# Side-chain substitutions in a minibinder for a Deinococcus hydrolase

The target is a hydrolase from Deinococcus.

Target sequence: MILLLHAFPLNSQMYSLLQQELYDAGEEICAPDYPGFGGQEETIESLDGYAQQLLKTLPEEGIVGLGLSMGGYLLMRLLDLAPERFRGAIFANTRMGQDTPEARQNRLNMAEKVLKEGVEFLPQAMLQGLIGKDAPEDIQDSVKTMILQASPEGVAAAQKAMADRPDSREVLSKLQIPVLVIAGSEDTLIPLEAMKDLAEVTKGKLVKLKTAHLSNLLDPEGFNGAVLDFLEELETTGE

Starting minibinder sequence: SAALEIYRFLFKNRKNPSEAFKALKEKYKDTDDKEVRDALDRIAFLFMPADDAEKDPDLFFKGLMKILGLSEEEVSQ

Computed backbone of the complex, before any changes:
């Protein structure tokens, strides 16, 4: 089973191209929309709380987890709680450290703003950081649509959950599974040095794409190719 | 432009960019200037890696320029 964990404030549709390629390759896929995203009701209480809820329905073994950004944070919590279930991990455009006090406070302020004003301001606030200034219009429209499918309560709860996340360096340093790390060299939200550090700690293979934050949308050939190559290596070495 | 003025204020105060951003938010908390509101909203999402600003100010301000839609020519003037 391949577990696909979406970025904030998007949903599983960000993986539509990769899901098709994995399906065509005969892979079993789980790509949940988190509570409050993709039209889902409710909210996440915490990253650990949602991770525990996912584990109730996930297989007991053989999972390859892929997380981008917030999805990377969630994957780190899953690997802390149930490392024995995973046979591989893929981290994209994410970081293993927790927020600084200033970053934490900023998430809490944005959570309050979203509860007061709704989600309609988020596309203009986030698009340039997520996909860059000159992304194709179809990608802009897709990302805007996904953002607008999130509820204000869901967005606010996710911000609070990310603000409370622990540092994951120790969890990641103990991993005994193969790791793929995908970095966007033009990502303004997650610097390349943070991804290099993640690759070093996990002893993972680093793949660098010339993209902003949403590497999978901005370079689907490079992103999906790296994922499929990694899965092939797991099959040949995981005998 | 409002984006350029905000960039220059943060750069002038780059020894303490978090305090400078707090000052901007307080100054403009009741603004009806859409350009100012939009710029401050974009910056709020950039401060998620605020630690990077203290460790690598050049990287931070390069990112700030990008999210505000400014060119190197605009900020150098």

All structures and binding effects described here are computed, not measured.

## Asp38→Phe

Asp38→Phe, in the binder's third helix, lowers predicted affinity, and the starting design is kept. The aspartate hydrogen-bonds to the target's Gln124 and rests against it. A phenyl ring cannot make an equivalent side-chain bond and may be too bulky here, but the mutant has no reliable pose in which to check this.

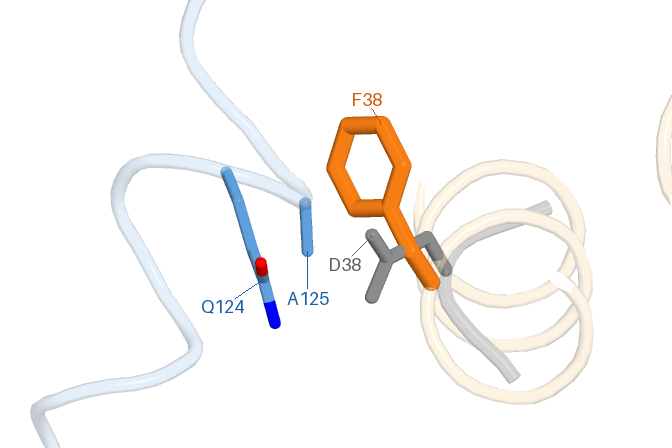
Asp38→Phe near Gln124 and Ala125, with the old side chain gray, the new one orange and target residues blue. In every panel, a dashed line is a polar contact in that particular model; only those that persist from model to model count as bonds in the text.

## Met48→Gln

With Met48→Gln, also in helix 3, predicted affinity is higher, and this mutant becomes the best design so far. Methionine has no consistent partner, whereas glutamine hydrogen-bonds to the target's Thr100 and lies against Thr100 and Glu102. The binder also gains hydrogen bonds from Asp51 to Thr100 and from the Phe47 backbone to the target's Asn106. An amide probably suits this polar surface better than a thioether.

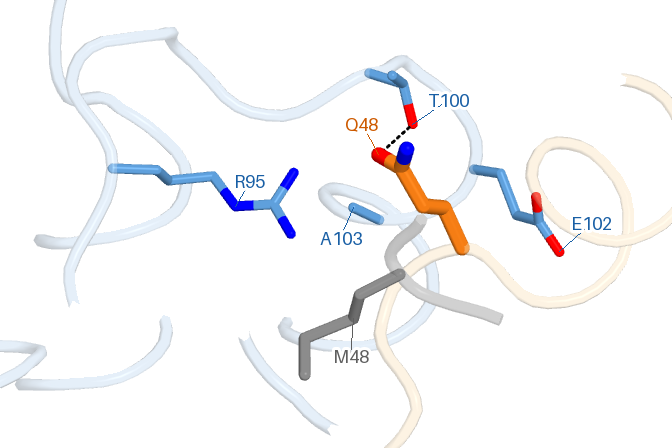
Met48→Gln beside target Arg95, Thr100, Glu102 and Ala103, with the old binder overlaid on the new pose.

## Ala50→Ser

The helix 3 mutant Ala50→Ser comes out far behind in the prediction and is dropped. Alanine's backbone hydrogen-bonds to the target's Glu102, while serine only grazes Thr100. Binder Asp51 loses its bonds to both residues, and Phe47 leaves the target's Arg107. In this arrangement, the added hydroxyl seems to unsettle the surrounding network.

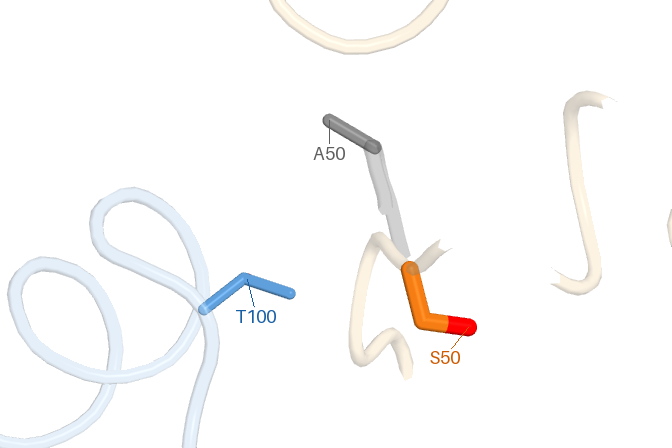
Ala50→Ser beside target Thr100, with the old binder overlaid on the new pose.

## Arg42→His, Gln48→Asn and Ala50→His

Predicted affinity falls sharply with Arg42→His, Gln48→Asn and Ala50→His, so none is retained. The original helix 3 residues hydrogen-bond to the target's Gln124, Thr100 and Glu102, respectively. Shorter side chains at 42 and 48 may fail to reach, and a ring at 50 may crowd its neighbors. The modelled pose is too uncertain to confirm either idea.

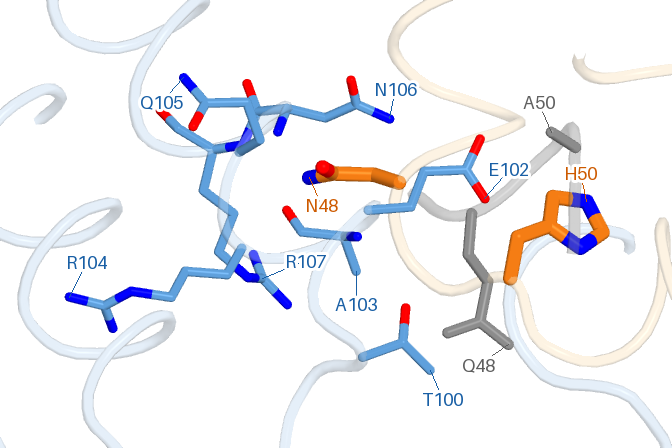
Gln48→Asn and Ala50→His, overlaid on the earlier pose near target Thr100 and Glu102 through Arg107.

## Leu46→Ile, Phe47→Ala, Gln48→Asn and Asp51→Glu

The mutant combining Leu46→Ile, Phe47→Ala, Gln48→Asn and Asp51→Glu comes out behind in the prediction and is set aside. Ala47 gives up the ring's contact with the target's Arg107. Asn48 and Glu51, the latter in the loop after helix 3, no longer hydrogen-bond to the target's Thr100, while position 46 remains marginal. Keeping a polar group evidently need not keep its bond, though no single substitution can be blamed.

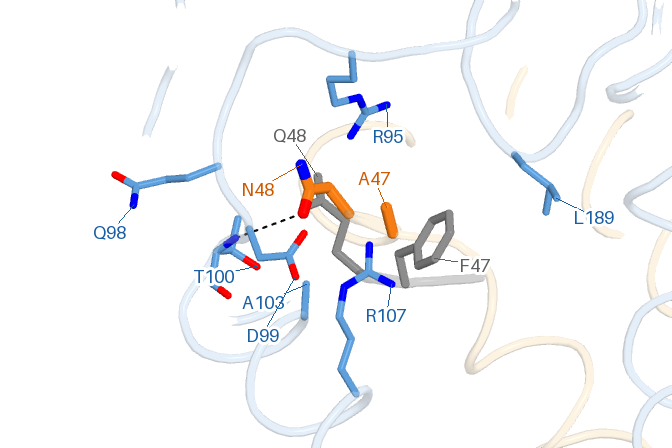
Gln48→Asn and Phe47→Ala among target residues including Arg95, Thr100, Ala103 and Arg107.

## Arg42→Ser, Ala44→Ser, Phe47→Val and Asp51→Ser

Together, Arg42→Ser, Ala44→Ser, Phe47→Val and Asp51→Ser give a lower predicted affinity and are discarded. Ser42 lacks arginine's hydrogen bonds to the target's Gln124, Ser44 only brushes Met110, and Val47 meets Ala103 instead of Arg107. Ser51 removes a like-charge pairing with the target's Glu102 and hydrogen-bonds to it. That relief apparently cannot offset the losses, which include the salt bridge from binder Arg37 to target Glu117.

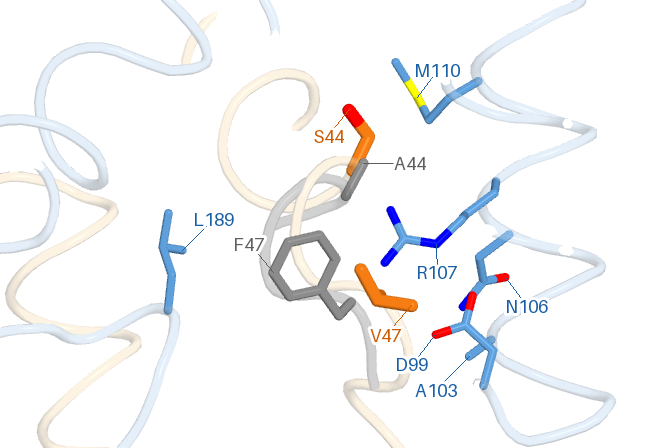
Phe47→Val and Ala44→Ser near target Ala103, Asn106, Arg107 and Met110.

## Asp38→Tyr, Asp41→Ser and Leu46→Phe

Asp38→Tyr, Asp41→Ser and Leu46→Phe put the binder far behind in the prediction, and the Gln48 design stays. Serine cannot reproduce Asp41's salt bridge to the target's Lys113. Tyrosine again brings a ring to the position facing the target's Gln124, and phenylalanine enlarges a residue that hardly meets Leu189. Lost charge and added bulk are plausible causes, but no dependable pose emerges.

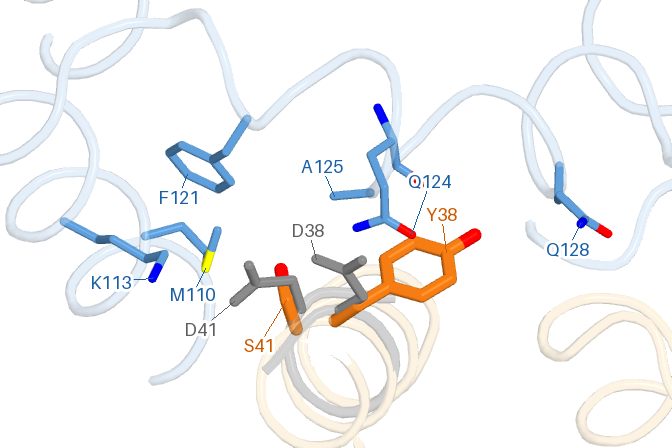
Asp38→Tyr and Asp41→Ser, overlaid on the earlier pose near target Lys113, Phe121 and Gln124.

## Arg42→Gln, Asp51→Gly and Ile67→Val

Predicted affinity is lower for Arg42→Gln with Asp51→Gly and Ile67→Val, and the mutant is not kept. Gln42 still touches the target's Ala125 but lacks the bonds to Gln124. Gly51 forfeits those to Thr100 and Glu102, and Val67, in helix 4, eases away from the target's Thr188. Binder Asp52 gains a salt bridge to target Arg95, but Arg37 loses its own to Glu117. The trimming seems to cost more than it returns.

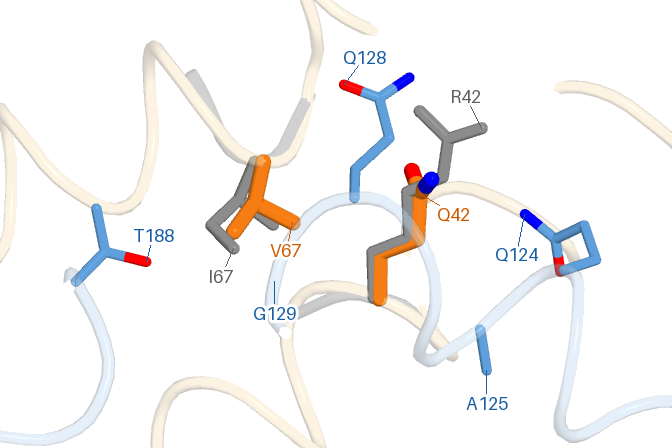
Arg42→Gln and Ile67→Val near target Gln124, Ala125, Gln128, Gly129 and Thr188.

## Arg37→Met, Ala44→Leu and Asp51→Asn

A large drop in predicted affinity follows Arg37→Met, Ala44→Leu and Asp51→Asn, and all are abandoned. Uncharged Met37 cannot pair with the target's Glu117, Leu44 only skims Met110, and Asn51 loses the bonds to Thr100 and Glu102. The binder shifts, and its Phe47 leaves the target's Asn106 and Arg107. New contacts, from binder Leu46 to target Met126 and from Asp52 to Arg95, appear insufficient to compensate.

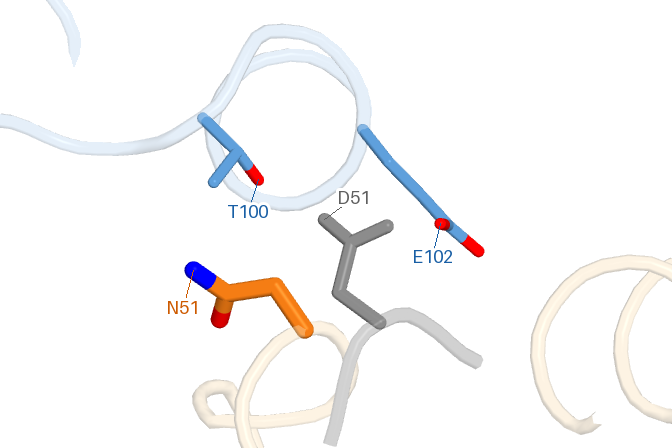
Asp51→Asn beside target Thr100 and Glu102.

## Ile67→Val

Alone, Ile67→Val leaves predicted affinity essentially unchanged and is not adopted. The shorter side chain trades packing against the target's Thr188 for glancing contacts with Gln128, Gly129 and Thr188, while binder Phe47 settles against target Leu189. The extra carbon of isoleucine seems dispensable.

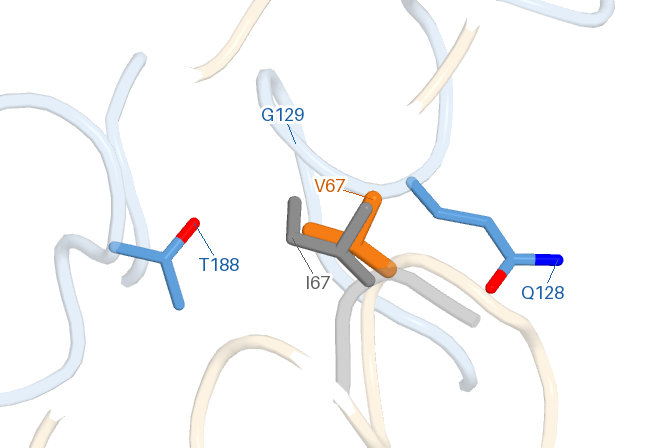
Ile67→Val near target Gln128, Gly129 and Thr188.

## Ala44→Leu, Phe45→Tyr and Leu46→Ile

Ala44→Leu, Phe45→Tyr and Leu46→Ile yield a much lower predicted affinity and go no further. Phe45 sits against the target's Met110, Leu122, Ala125 and Met126, whereas tyrosine keeps only the methionines. Leu44 adds contact with the target's Asn106, and Ile46 has no stable partner. A hydroxyl is costly to bury among nonpolar groups, so Tyr45 is a reasonable suspect, although it is not tested alone.

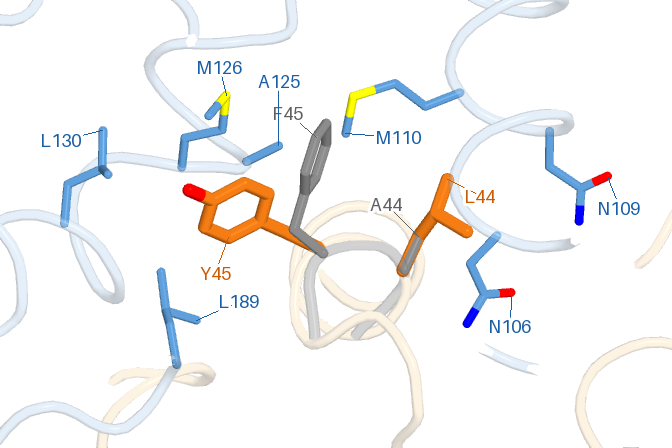
Phe45→Tyr and Ala44→Leu near target Asn106, Met110, Ala125 and Met126.

## Pro49→Glu, Asp51→Gly and Ile67→Val

The mutant with Pro49→Glu, Asp51→Gly and Ile67→Val comes out ahead in the prediction and is now the best design so far. Proline, in helix 3, rests on the target's Glu102. Glutamate instead forms a salt bridge with Arg107, lies against Leu189 and hydrogen-bonds through its backbone to Arg95. Gly51 sheds aspartate's hydrogen bonds along with its like-charge pairing with Glu102, and Val67 makes only light contact.

The pose shifts, taking binder Phe45 from the target's Leu122 and Ala125 to Leu130 and Leu189, and bringing Gln48 against Arg107. Gly51 and Val67 earlier accompanied a loss, which points toward Glu49, but that mutant also carried Gln42, so the credit remains shared.

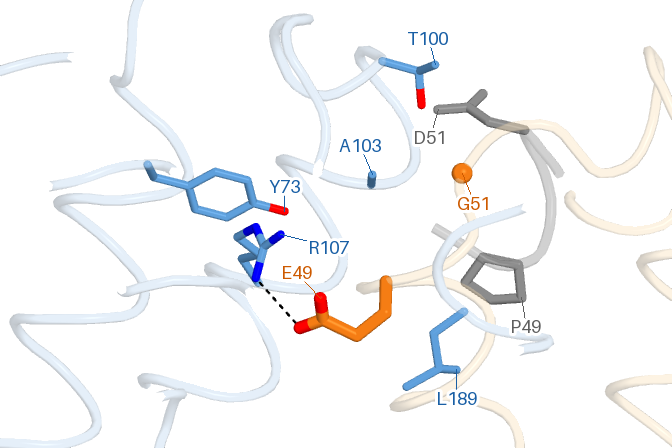
Pro49→Glu and Asp51→Gly near target Tyr73, Thr100, Arg107 and Leu189, with the old binder overlaid on the new pose.

## Ser18→Asn, Asp32→Lys, Arg42→Gln and Gly63→Asn

Predicted affinity rises with Ser18→Asn, Asp32→Lys, Arg42→Gln and Gly63→Asn, and all are carried forward. Asn18 in helix 2 and Asn63 in helix 4 pack against the target's Glu102 and Thr188, respectively, which their smaller predecessors scarcely reach. Binder Lys25 gains a hydrogen bond to target Asn106, while loop position 32 stays out of contact. Gln42 rests on the target's Gln124 and Ala125 without arginine's hydrogen bonds, a loss the broader interface may outweigh.

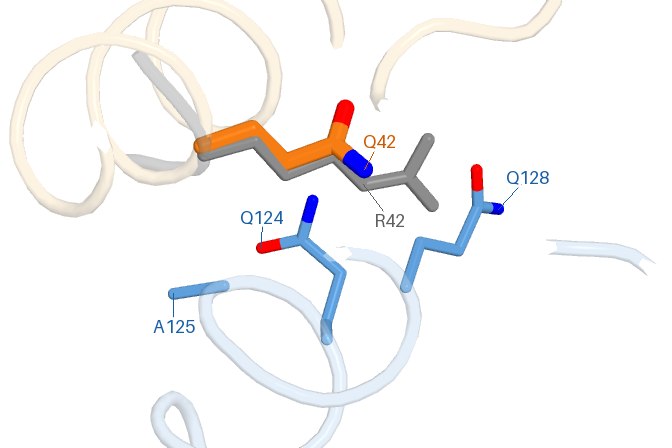
Arg42→Gln beside target Gln124, Ala125 and Gln128.

## Asp41→Val, Phe47→Ser and Gly51→Phe

Asp41→Val, Phe47→Ser and Gly51→Phe leave the binder far behind in the prediction and are rejected. Val41 packs more widely, on the target's Met110, Lys113, Phe121 and Ala125, but sacrifices the salt bridge to Lys113. Ser47 hydrogen-bonds to the target's Asn106 as binder Lys25 lets go of it, and Phe51 finds no lasting partner. The lost charge pair may matter more than the added packing.

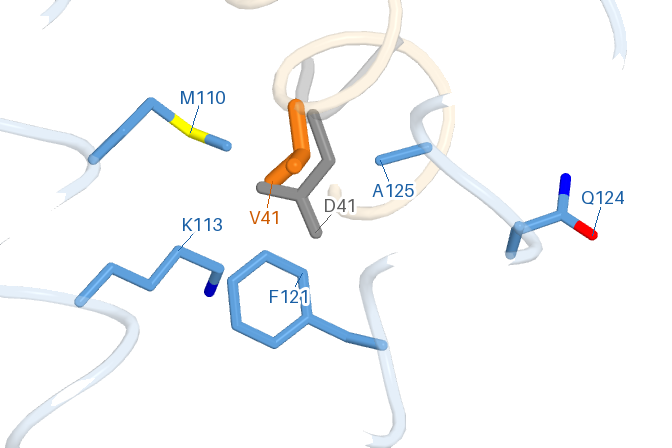
Asp41→Val among target Met110, Lys113, Phe121, Gln124 and Ala125.

## Ala44→Asn, Ala50→Ser and Met65→Arg

With Ala44→Asn, Ala50→Ser and Met65→Arg, predicted affinity is higher, making this the best design so far. Ala44 has no steady contact in the current pose, but asparagine reaches the target's Asn106 and hydrogen-bonds to its backbone. Binder Asn63 gains a bond to the backbone of target Thr188. Position 65, in helix 4, remains out of contact, so the interface does not reveal its role.

Ser50, like the alanine it replaces, only brushes the target's Arg95, Thr188 and Leu189. It may be tolerated now because the Glu102 network it disturbed earlier is already gone.

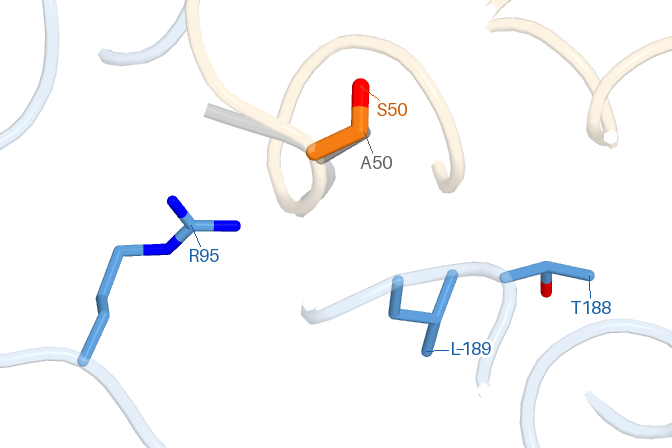
Ala50→Ser near target Arg95, Thr188 and Leu189.

## Asp38→Thr, Gln42→Phe and Asn63→Lys

The combination of Asp38→Thr, Gln42→Phe and Asn63→Lys has a far lower predicted affinity and is not retained. Thr38 preserves contact with the target's Gln124, while Phe42 meets Gln128 instead of Ala125. Lys63 hydrogen-bonds to the target backbone at Asp187 instead of Thr188, and binder Lys66 loses both its salt bridge to Glu186 and its contact with Thr188. Placing another positive charge one turn from Lys66 may displace it.

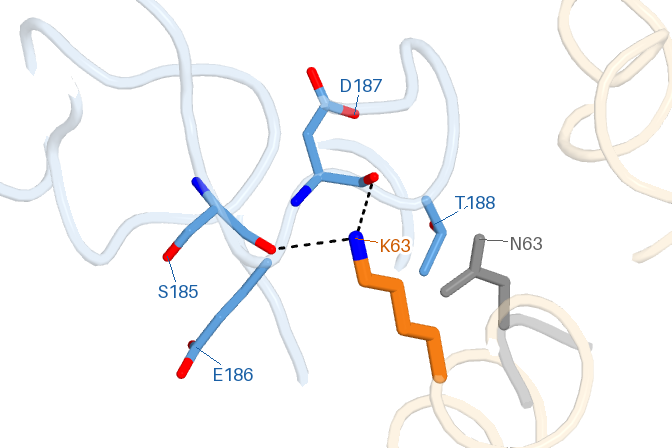
Asn63→Lys beside target Ser185, Glu186, Asp187 and Thr188.

## Asn44→Trp, Gly51→Trp, Lys66→Ala and Val67→Leu

Asn44→Trp, Gly51→Trp, Lys66→Ala and Val67→Leu come out far behind in the prediction and are discarded. Trp44 keeps a bond to the backbone of the target's Asn106 and spreads over Asn109, Met110 and Lys113, while Trp51 reaches Pro191. Ala66, however, exchanges the salt bridge to the target's Glu186 for a backbone bond to Gln128, and Leu67 remains peripheral. Binder Phe45 slips from target Leu130 and Leu189 back toward Leu122 and Ala125. The extra surface probably fails to repay these disruptions.

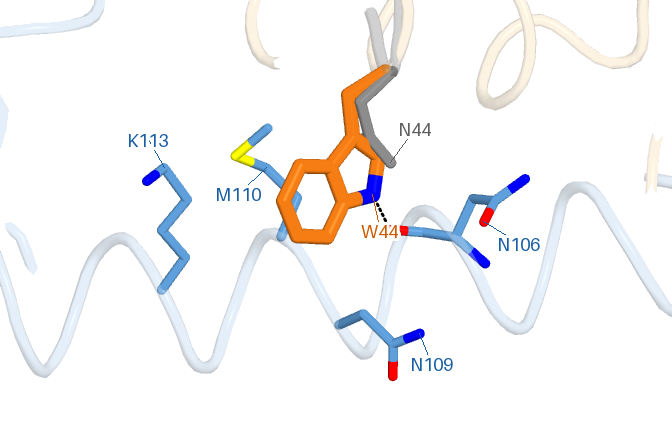
Asn44→Trp beside target Asn106, Asn109, Met110 and Lys113.

## The resulting design

The best design overall is the mutant that added Asn44, Ser50 and Arg65. Its predicted affinity is much higher than the starting design's, and its interface is modelled with confidence.

Final sequence: SAALEIYRFLFKNRKNPNEAFKALKEKYKDTKDKEVRDALDQINFLFQESGDAEKDPDLFFKNLRKVLGLSEEEVSQ

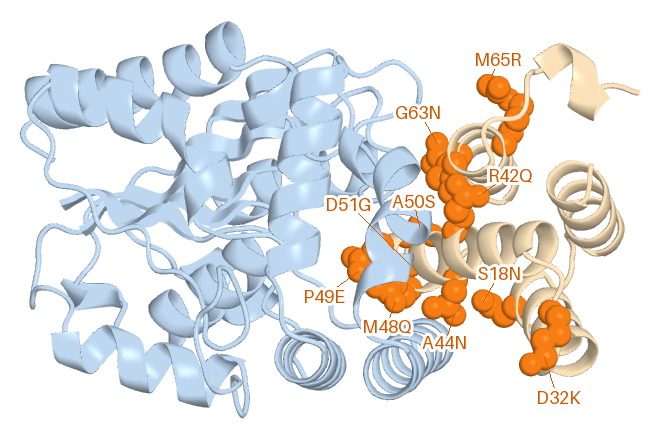
The final complex, with the target pale blue, the binder pale orange and side chains that differ from the start as orange spheres.

## What the target wants from a binder

The predictions favor a nonpolar ring surrounded by well-matched polar groups, carried mostly on helix 3. Binder Phe45 supplies the ring, against the target's Met110, Met126, Leu130 and Leu189. Around it, the binder's Arg37, Asp41, Glu49 and Lys66 pair with the target's Glu117, Lys113, Arg107 and Glu186, respectively.

Amides suit much of the remaining surface. Binder Gln48, the only gain shown in isolation, ends up against the target's Asn106, Arg107 and Met110 and hydrogen-bonds to Gln159. Binder Asn44 and Asn63 bond to the target backbone at Asn106 and Thr188. At the edges, the binder's Asn18, Lys25, Asp38 and Gln42 meet the target's Glu102, Asn106, Gln124 and Ala125, respectively.

The predictions disfavor removing the salt-bridging charges, adding a hydroxyl to Phe45, and placing aromatic side chains at binder positions 38, 42, 44, 46, 50 or 51. Apart from Phe38, these warnings rest on combined substitutions. Preferences also appear to depend on the pose, as Ser50 suggests, so a substitution is best judged again once the binder has moved.